Side-chain changes in a nanobody against a Vibrionales lipocalin-like protein

The target is a lipocalin-like domain-containing protein from Vibrionales.

Target sequence: MIDRNELAGTRWHCKTIKTGFMTQAFQPYQSLYERMTFTFQSDDTFMITESVKIEGKDGQVSKLEHHSSGRYSLKDGELSISIVDYSPTTETSDPVINQEYSSYEGLNVDYSAIVTEDSLYLFNKNRFEIFNWVCFKVQK

Starting nanobody, numbered sequentially rather than by an antibody scheme: QVQLQESGGGLVQAGGSLRLSCVASGRIDDSYLMVWFRQAPGKERKFVAAIVRGKTAYAESVKGRFTISRDNAKNTVHLQMNSLKPEDTAVYYCHSVDTKTLEEYWGKGTQVTVSS

Structure prediction before any mutation:
């Protein structure tokens, strides 16, 4: 492909930018700790593995983990993903939290993206207040 | 340890301009991700603009009106805000990520008020 996307065949470890904001679903909780592995499998397919630790105000920690996959395009610093499948591997006891993540299935997410040789920065165009990612390339 | 201090906010009429500055107390080189966020009353802190290694990104609502820039000699990041609208009224926060350690730093914010 002549107009190569720089992401095809790459894998990235990502963390969220922490703004102190928590959506309504997370208001009962103290903090979130989110990590994501973003794998760009081909010119137009991707997989995400996301791991979330959720700390309650009493200090109790819950976990949520999922694999999500779908299709993507990268053009002129714009990354668009279409989430086709959401497969949870660990869910919390709080169905509202679980729904917050499972609602990604069927969504399109658009990012303003900065791609460098070893770093990827994603700024969510649909929800600016959260879901902004700083990523580092996984090396062989 | 990096401390960030914003300045340049104030009251301005719609259509006007302001230039925000964010001065870092610790050394910040081009590898630091520098971001402006803003928070309107009763709203969440939202992405505005970012700069890292000479590359930039902007929220759609500010493209063409705002410009982020970096002055490494002065250890400062700027946000030039033109064609201001009442919807731009917010506290503007400078944010920094050390891309080597993943440490994050926030400033205390500067108020921008755009009157119609």
């Amino acid at each position: 492909m002549i107009d190569r996307n720089e992401l095809a065949g790459t894998r990235w470890h990502c963390k969220t930018i922490k703004t102190g904001f928590m959506t309504q679903a997370f208001q009962p909780y103290q903090s979130l700790y989110e990590r994501m592995t973003f794998t760009f499998q081909s010119d137009d397919t991707f997989m995400i593995t996301e791991s979330v630790k959720i700390e309650g105000k009493d200090g109790q920690v819950s976990k949520l983990e999922h694999h999500s996959s779908g299709r993507y395009s990268l053009k002129d610093g714009e990354l668009s993903i279409s989430i086709v499948d959401y497969s949870p591997t660990t869910e919390t006891s709080d169905p509202v939290i679980n729904q917050e993540y499972s609602s990604y299935e069927g969504l399109n997410v658009d990012y303003s993206a900065i791609v460098t040789e070893d770093s990827l920065y994603l700024f969510n165009k649909n929800r600016f207040e959260i879901f902004n990612w700083v990523c580092f390339k996984v090396q062989k | 340890q990096v401390q960030l201090q914003e300045s340049g906010g104030g009251l301005v009429q719609a259509g006007g301009s302001l230039r925000l500055s964010c001065v870092a107390s610790g050394r910040i080189d081009d590898s630091y991700l520098m971001v402006w966020f803003r928070q309107a009353p009763g709203k969440e802190r939202k992405f505005v603009a970012a700069i890292v290694r000479g590359k930039t990104a902007y929220a759609e609502s500010v493209k063409g009106r705002f410009t982020i820039s970096r002055d490494n000699a002065k250890n400062t990041v700027h946000l030039q805000m033109n064609s201001l609208k009442p919807e731009d009224t917010a506290v503007y926060y400078c944010h920094s990520v050390d891309t080597k350690t993943l440490e994050e730093y926030w400033g205390k914010g500067t108020q921008v008020t755009v009157s119609s």

All structures and binding outcomes here are computed predictions, not measurements.

The first round makes T99Y in the binder's CDR3, and the change is predicted to be advantageous. Threonine rests against target Y121 and F136, whereas tyrosine only grazes these residues and D118, so the contacts do not explain the gain. T99Y enters the baseline, the best design so far, on which each round builds and against which it is judged.

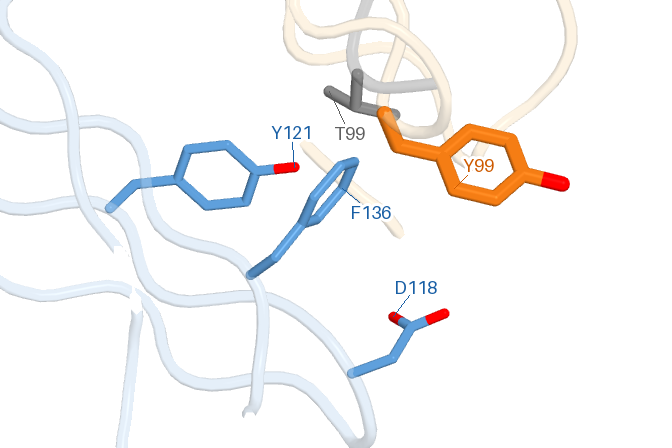
T99Y, with the old side chain in gray, the new one in orange, and target D118, Y121 and F136 in blue. In every panel, a dashed line is a polar contact in that particular model; some don't hold up in repeat predictions, and the text doesn't count them.

Round two combines A50D in CDR2 with E104W in CDR3 and scores far below the baseline. Beforehand, A50 lies against target F123, while E104 pairs with target K15 and touches I17. The variant cannot be placed reliably on the target. A charge beside an aromatic ring or a lost salt bridge could be responsible.

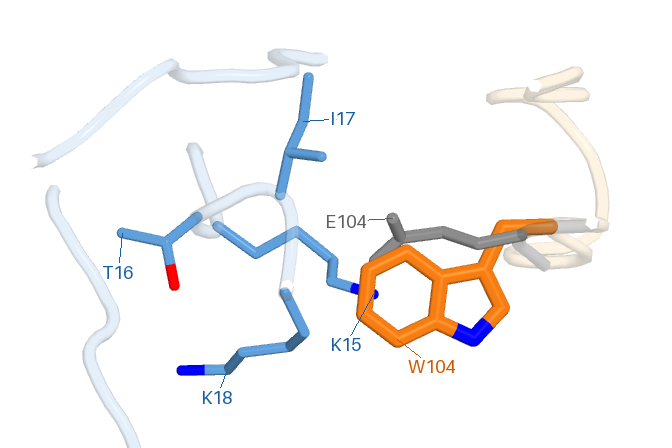
E104W laid onto the earlier design's pose, with target K15, T16, I17 and K18.

Round three makes E104K alone, which is predicted to be strongly damaging. The salt bridge to target K15 disappears and contact with I17 fades. Binder L102 also loses its backbone hydrogen bond to K15, and binder W106 leaves target T19. Repulsion between the lysines may loosen this whole stretch.

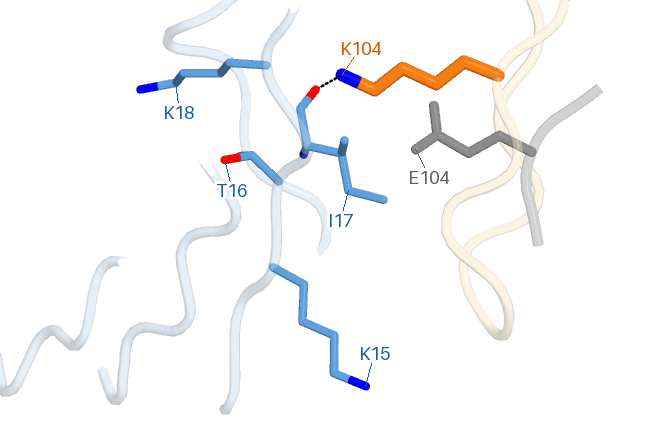
E104K beside target K15, T16, I17 and K18.

In round four, L102T in CDR3 is predicted to be neutral. Threonine keeps the backbone hydrogen bond to target K15 and the contact with F136, and trades packing against K15 for further hydrogen bonding. Elsewhere, binder Y99 gains a hydrogen bond to target D118, while binder K63 loses its salt bridge to target E78. The baseline keeps leucine.

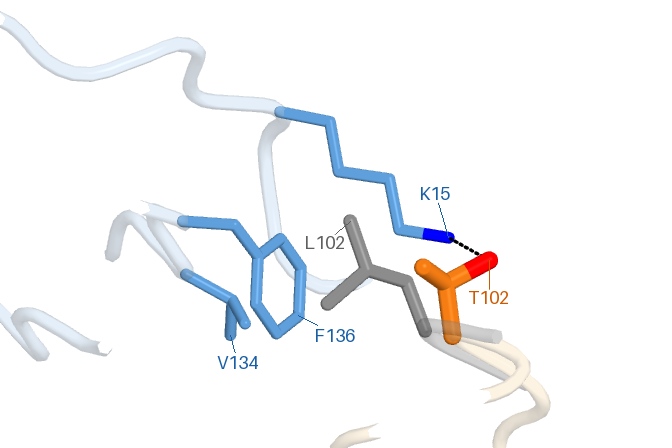
L102T with target K15, V134 and F136.

Round five, V52F in CDR2, gives a much poorer predicted binder. Valine sits against target I114 and Y121. Phenylalanine keeps these partners and reaches target T116, which binder R53 no longer contacts. The ring probably crowds a site that suits a compact side chain.

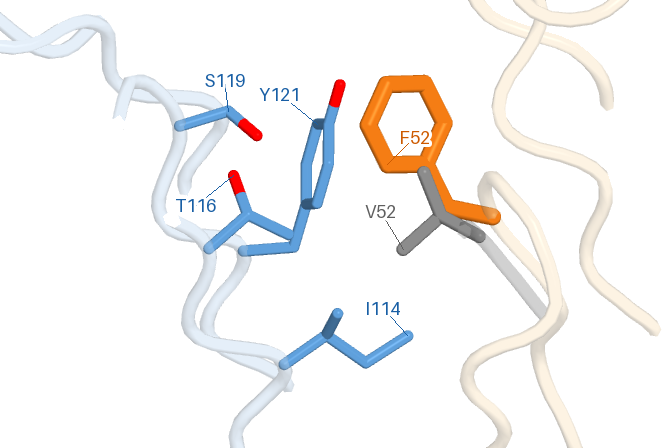
V52F among target I114, T116, S119 and Y121.

Round six introduces V97N in CDR3, which is predicted to be beneficial. Both side chains lie against target V134. The amide adds polarity at a similar size, but no new contact accounts for the improvement. V97N joins T99Y in the baseline.

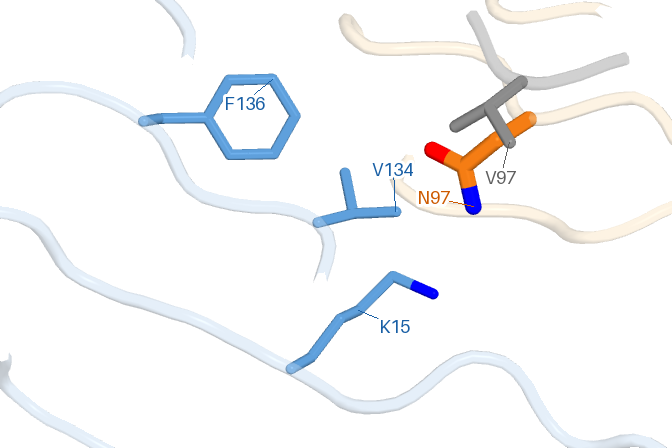
V97N with target K15, V134 and F136.

In round seven, R53Q in CDR2 is predicted to be tolerated. Glutamine preserves the contact with target T116 but gives up the salt bridge to D118, suggesting that this charge pair contributes little. Arginine stays in the baseline.

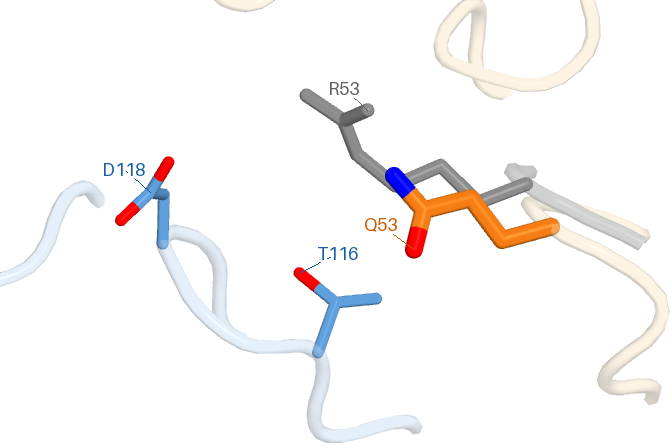
R53Q beside target T116 and D118.

Round eight, S31F/K55Y in CDR1 and CDR2, scores below the baseline. Binder position 31 only brushes target Y121 in either form. Y55 still meets target I114 and takes over the T116 contact from binder R53, but lacks the lysine's hydrogen bond to the backbone of target V115. That loss is a plausible cause, although neither change is tested alone.

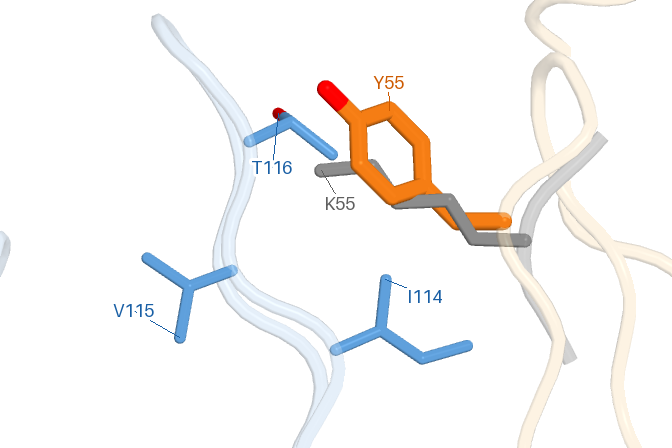
K55Y with target I114, V115 and T116.

Round nine makes L33F in CDR1, a change predicted to be highly deleterious. Like leucine, the ring contacts target Y121 and F123, and it extends to V134. However, binder F37, R45 and L102 lose their packing against target I17, T19 and F136, respectively. Extra bulk here seems to prop the surrounding surfaces apart.

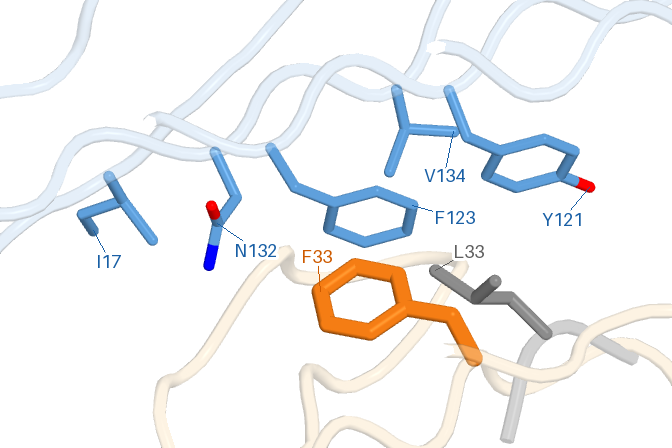
L33F among target I17, Y121, F123, N132 and V134.

In round ten, the CDR3 pair L102D/E104L yields a poorer predicted binder. D102 forms salt bridges with target K15 and R35, but loses the backbone hydrogen bond to K15 and the contact with F136. L104 leans on target K18, without glutamate's hydrogen bond to that residue's backbone or its contact with I17. The new charge pairs apparently cannot cover these losses.

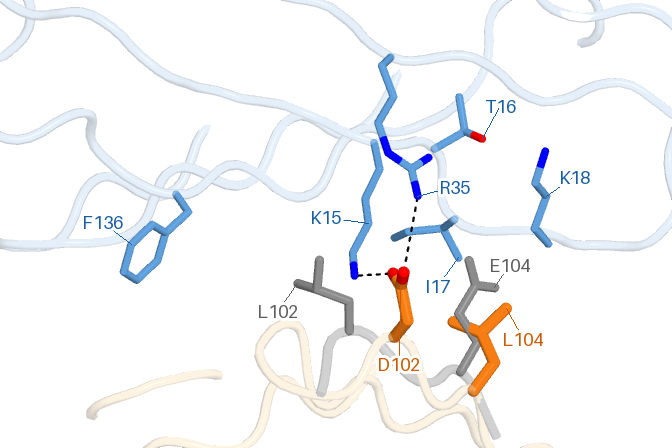
L102D/E104L with target K15, I17, K18, R35 and F136.

Round eleven, A50M in CDR2, scores far below the baseline. Alanine touches only target F123, whereas methionine also spreads across S112, A113, I114 and Y121. In the binder's framework, F37 exchanges target I17 for F123, and F47 reaches target S112. The wider contact probably reflects crowding more than a closer fit.

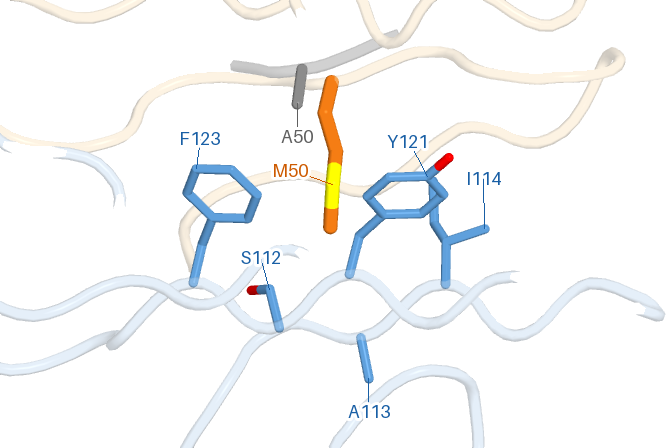
A50M among target S112, A113, I114, Y121 and F123.

Round twelve introduces L33D/A50P, which is predicted to be damaging. Aspartate hydrogen-bonds to target Y121 but loses leucine's contact with F123. Proline meets target I114 as well as F123, and binder E104 comes away from target I17. Either a charge on this hydrophobic surface or proline's constraint on the backbone could be the cause.

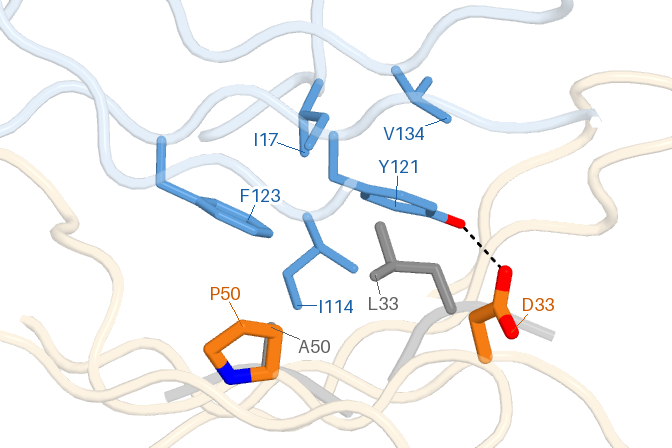
L33D/A50P with target I17, I114, Y121, F123 and V134.

In round thirteen, L102V scores about level with the baseline. The shorter side chain still touches target K15, but the backbone hydrogen bond to it and the contact with F136 are gone. Binder F47 gains a backbone-to-backbone hydrogen bond with target F128, which may compensate. The change is not kept.

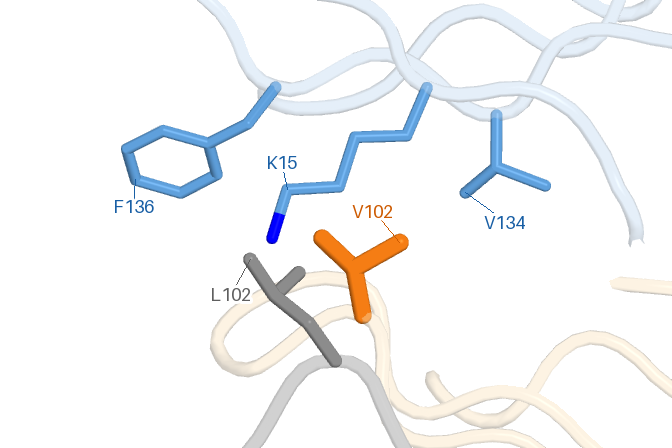
L102V with target K15, V134 and F136.

Round fourteen, L33V/E104Q, is predicted to be strongly deleterious. Valine retains target Y121 and F123, while Q104 bonds to the target backbone at I17 instead of K18. The nanobody shifts, gaining contact with target S112, T116 and V134 as its framework residues F37, E44 and R45 leave target I17, T19 and F21. Either change could drive this movement.

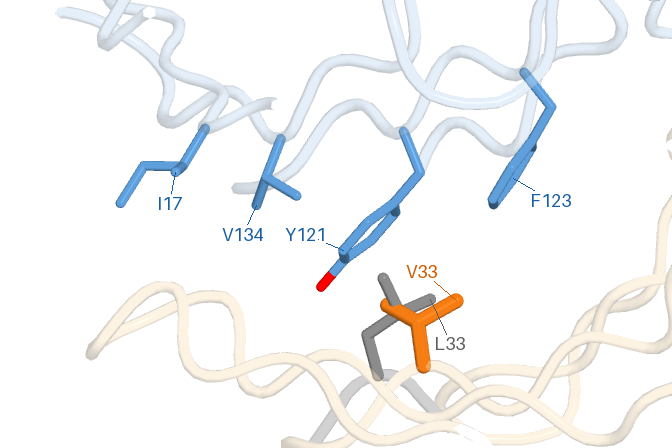
L33V with target I17, Y121, F123 and V134.

Round fifteen makes Y58D in CDR2, which is predicted to be neutral. Both residues merely skim target S112, which may be why so different a side chain matters so little. The baseline is unchanged.

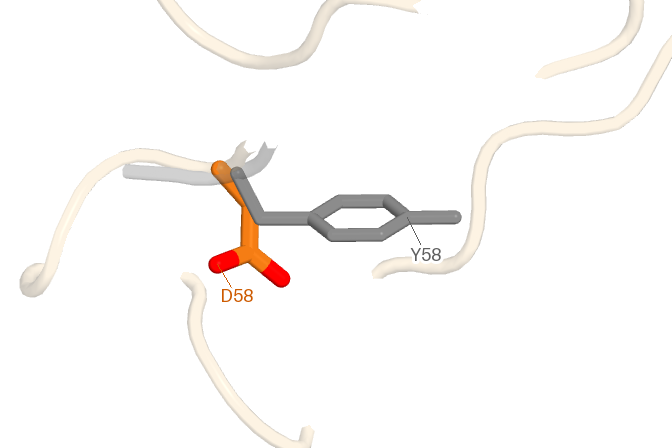
Y58D, with no target residue close enough to be drawn.

In round sixteen, S31Y in CDR1 is predicted to be tolerated. Tyrosine, like serine, makes only glancing contact with target Y121, so the ring appears to find nothing to hold. Serine is retained.

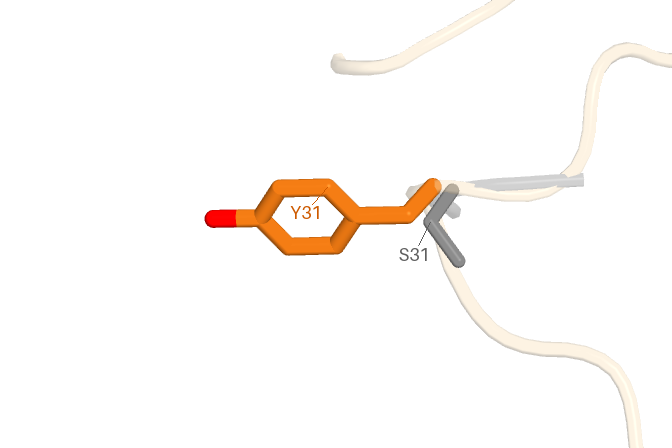
S31Y, with no target residue near enough to be shown.

Round seventeen, S31R/N97F, scores about the same as the baseline. R31 stays at the fringe of target Y121, while F97 adds target K15 and F136 to the existing V134 contact. There seems to be room for a ring here, but the pair brings no net gain and is not adopted.

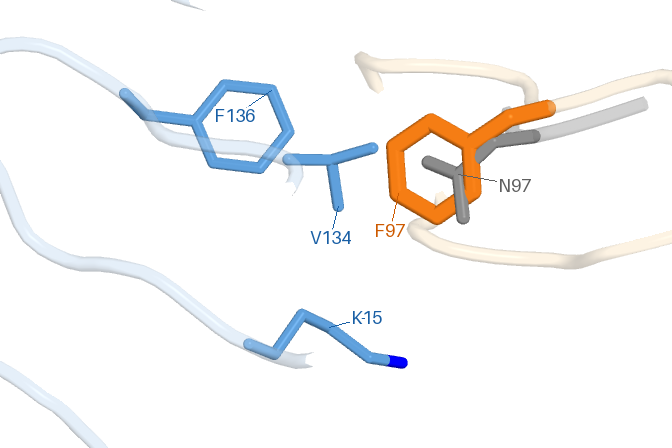
N97F with target K15, V134 and F136.

Round eighteen, Y58F/K100P in CDR2 and CDR3, gives a better predicted binder. Position 58 still only grazes target S112, and neither residue at 100 contacts the target steadily, although binder K46 now packs against target E129. Proline may stiffen CDR3 in a useful shape, but the gain cannot be assigned to either change. Both are carried forward.

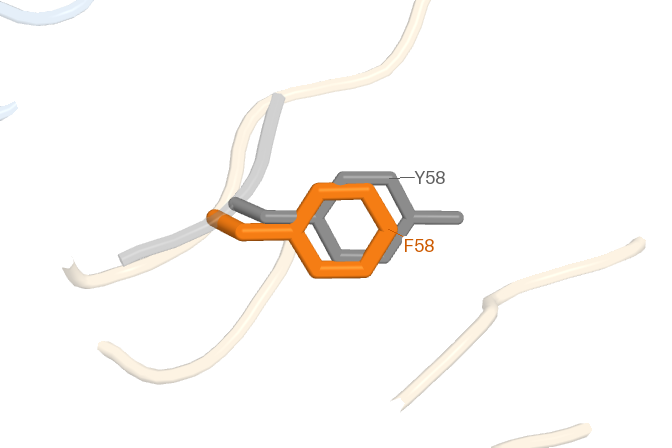
Y58F, with no target residue close enough to be drawn.

The best design overall carries Y58F/V97N/T99Y/K100P. It scores far above the starting nanobody, and its interface is predicted with confidence.

Final sequence: QVQLQESGGGLVQAGGSLRLSCVASGRIDDSYLMVWFRQAPGKERKFVAAIVRGKTAFAESVKGRFTISRDNAKNTVHLQMNSLKPEDTAVYYCHSNDYPTLEEYWGKGTQVTVSS

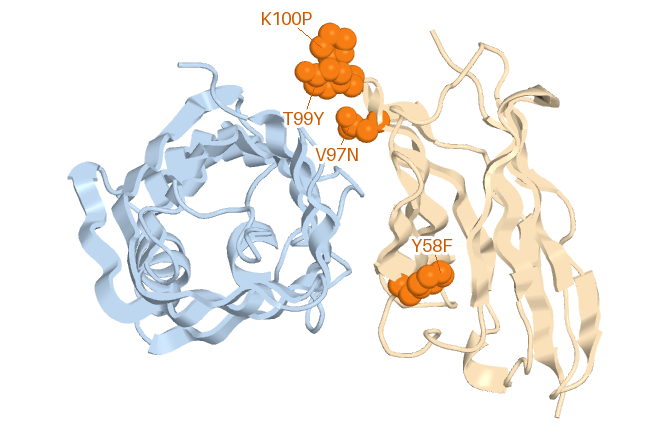
The final complex, with the target in pale blue, the binder in pale orange and the side chains of Y58F/V97N/T99Y/K100P as orange spheres.

The predictions favor a binder that covers the target's hydrophobic strand residues I114, Y121 and F123 with modest aliphatic side chains: leucine at 33, alanine at 50 and valine at 52. Extra bulk at these positions is best avoided, even when it adds contacts. Binder K55 borders this patch and bonds to the target backbone. The framework contributes too, with F37 against target I17 and T19, and F47 against target F123 and F128.

Along target K15 to T19, the predictions favor glutamate at binder position 104, flanked by hydrogen bonds involving the backbone from binder L102 and W106. Every variant lacking this glutamate is a poorer predicted binder, although only the charge reversal is tested alone. Binder positions 31, 53, 58 and 102 are more permissive.

The predicted gains come from outside the sensitive positions: asparagine at 97 against target V134, tyrosine at 99, which in the final design meets target F136 and hydrogen-bonds to D118, and the binder pair F58 and P100. The favored design thus keeps a compact hydrophobic center and an acidic residue at 104, and varies the loops around them.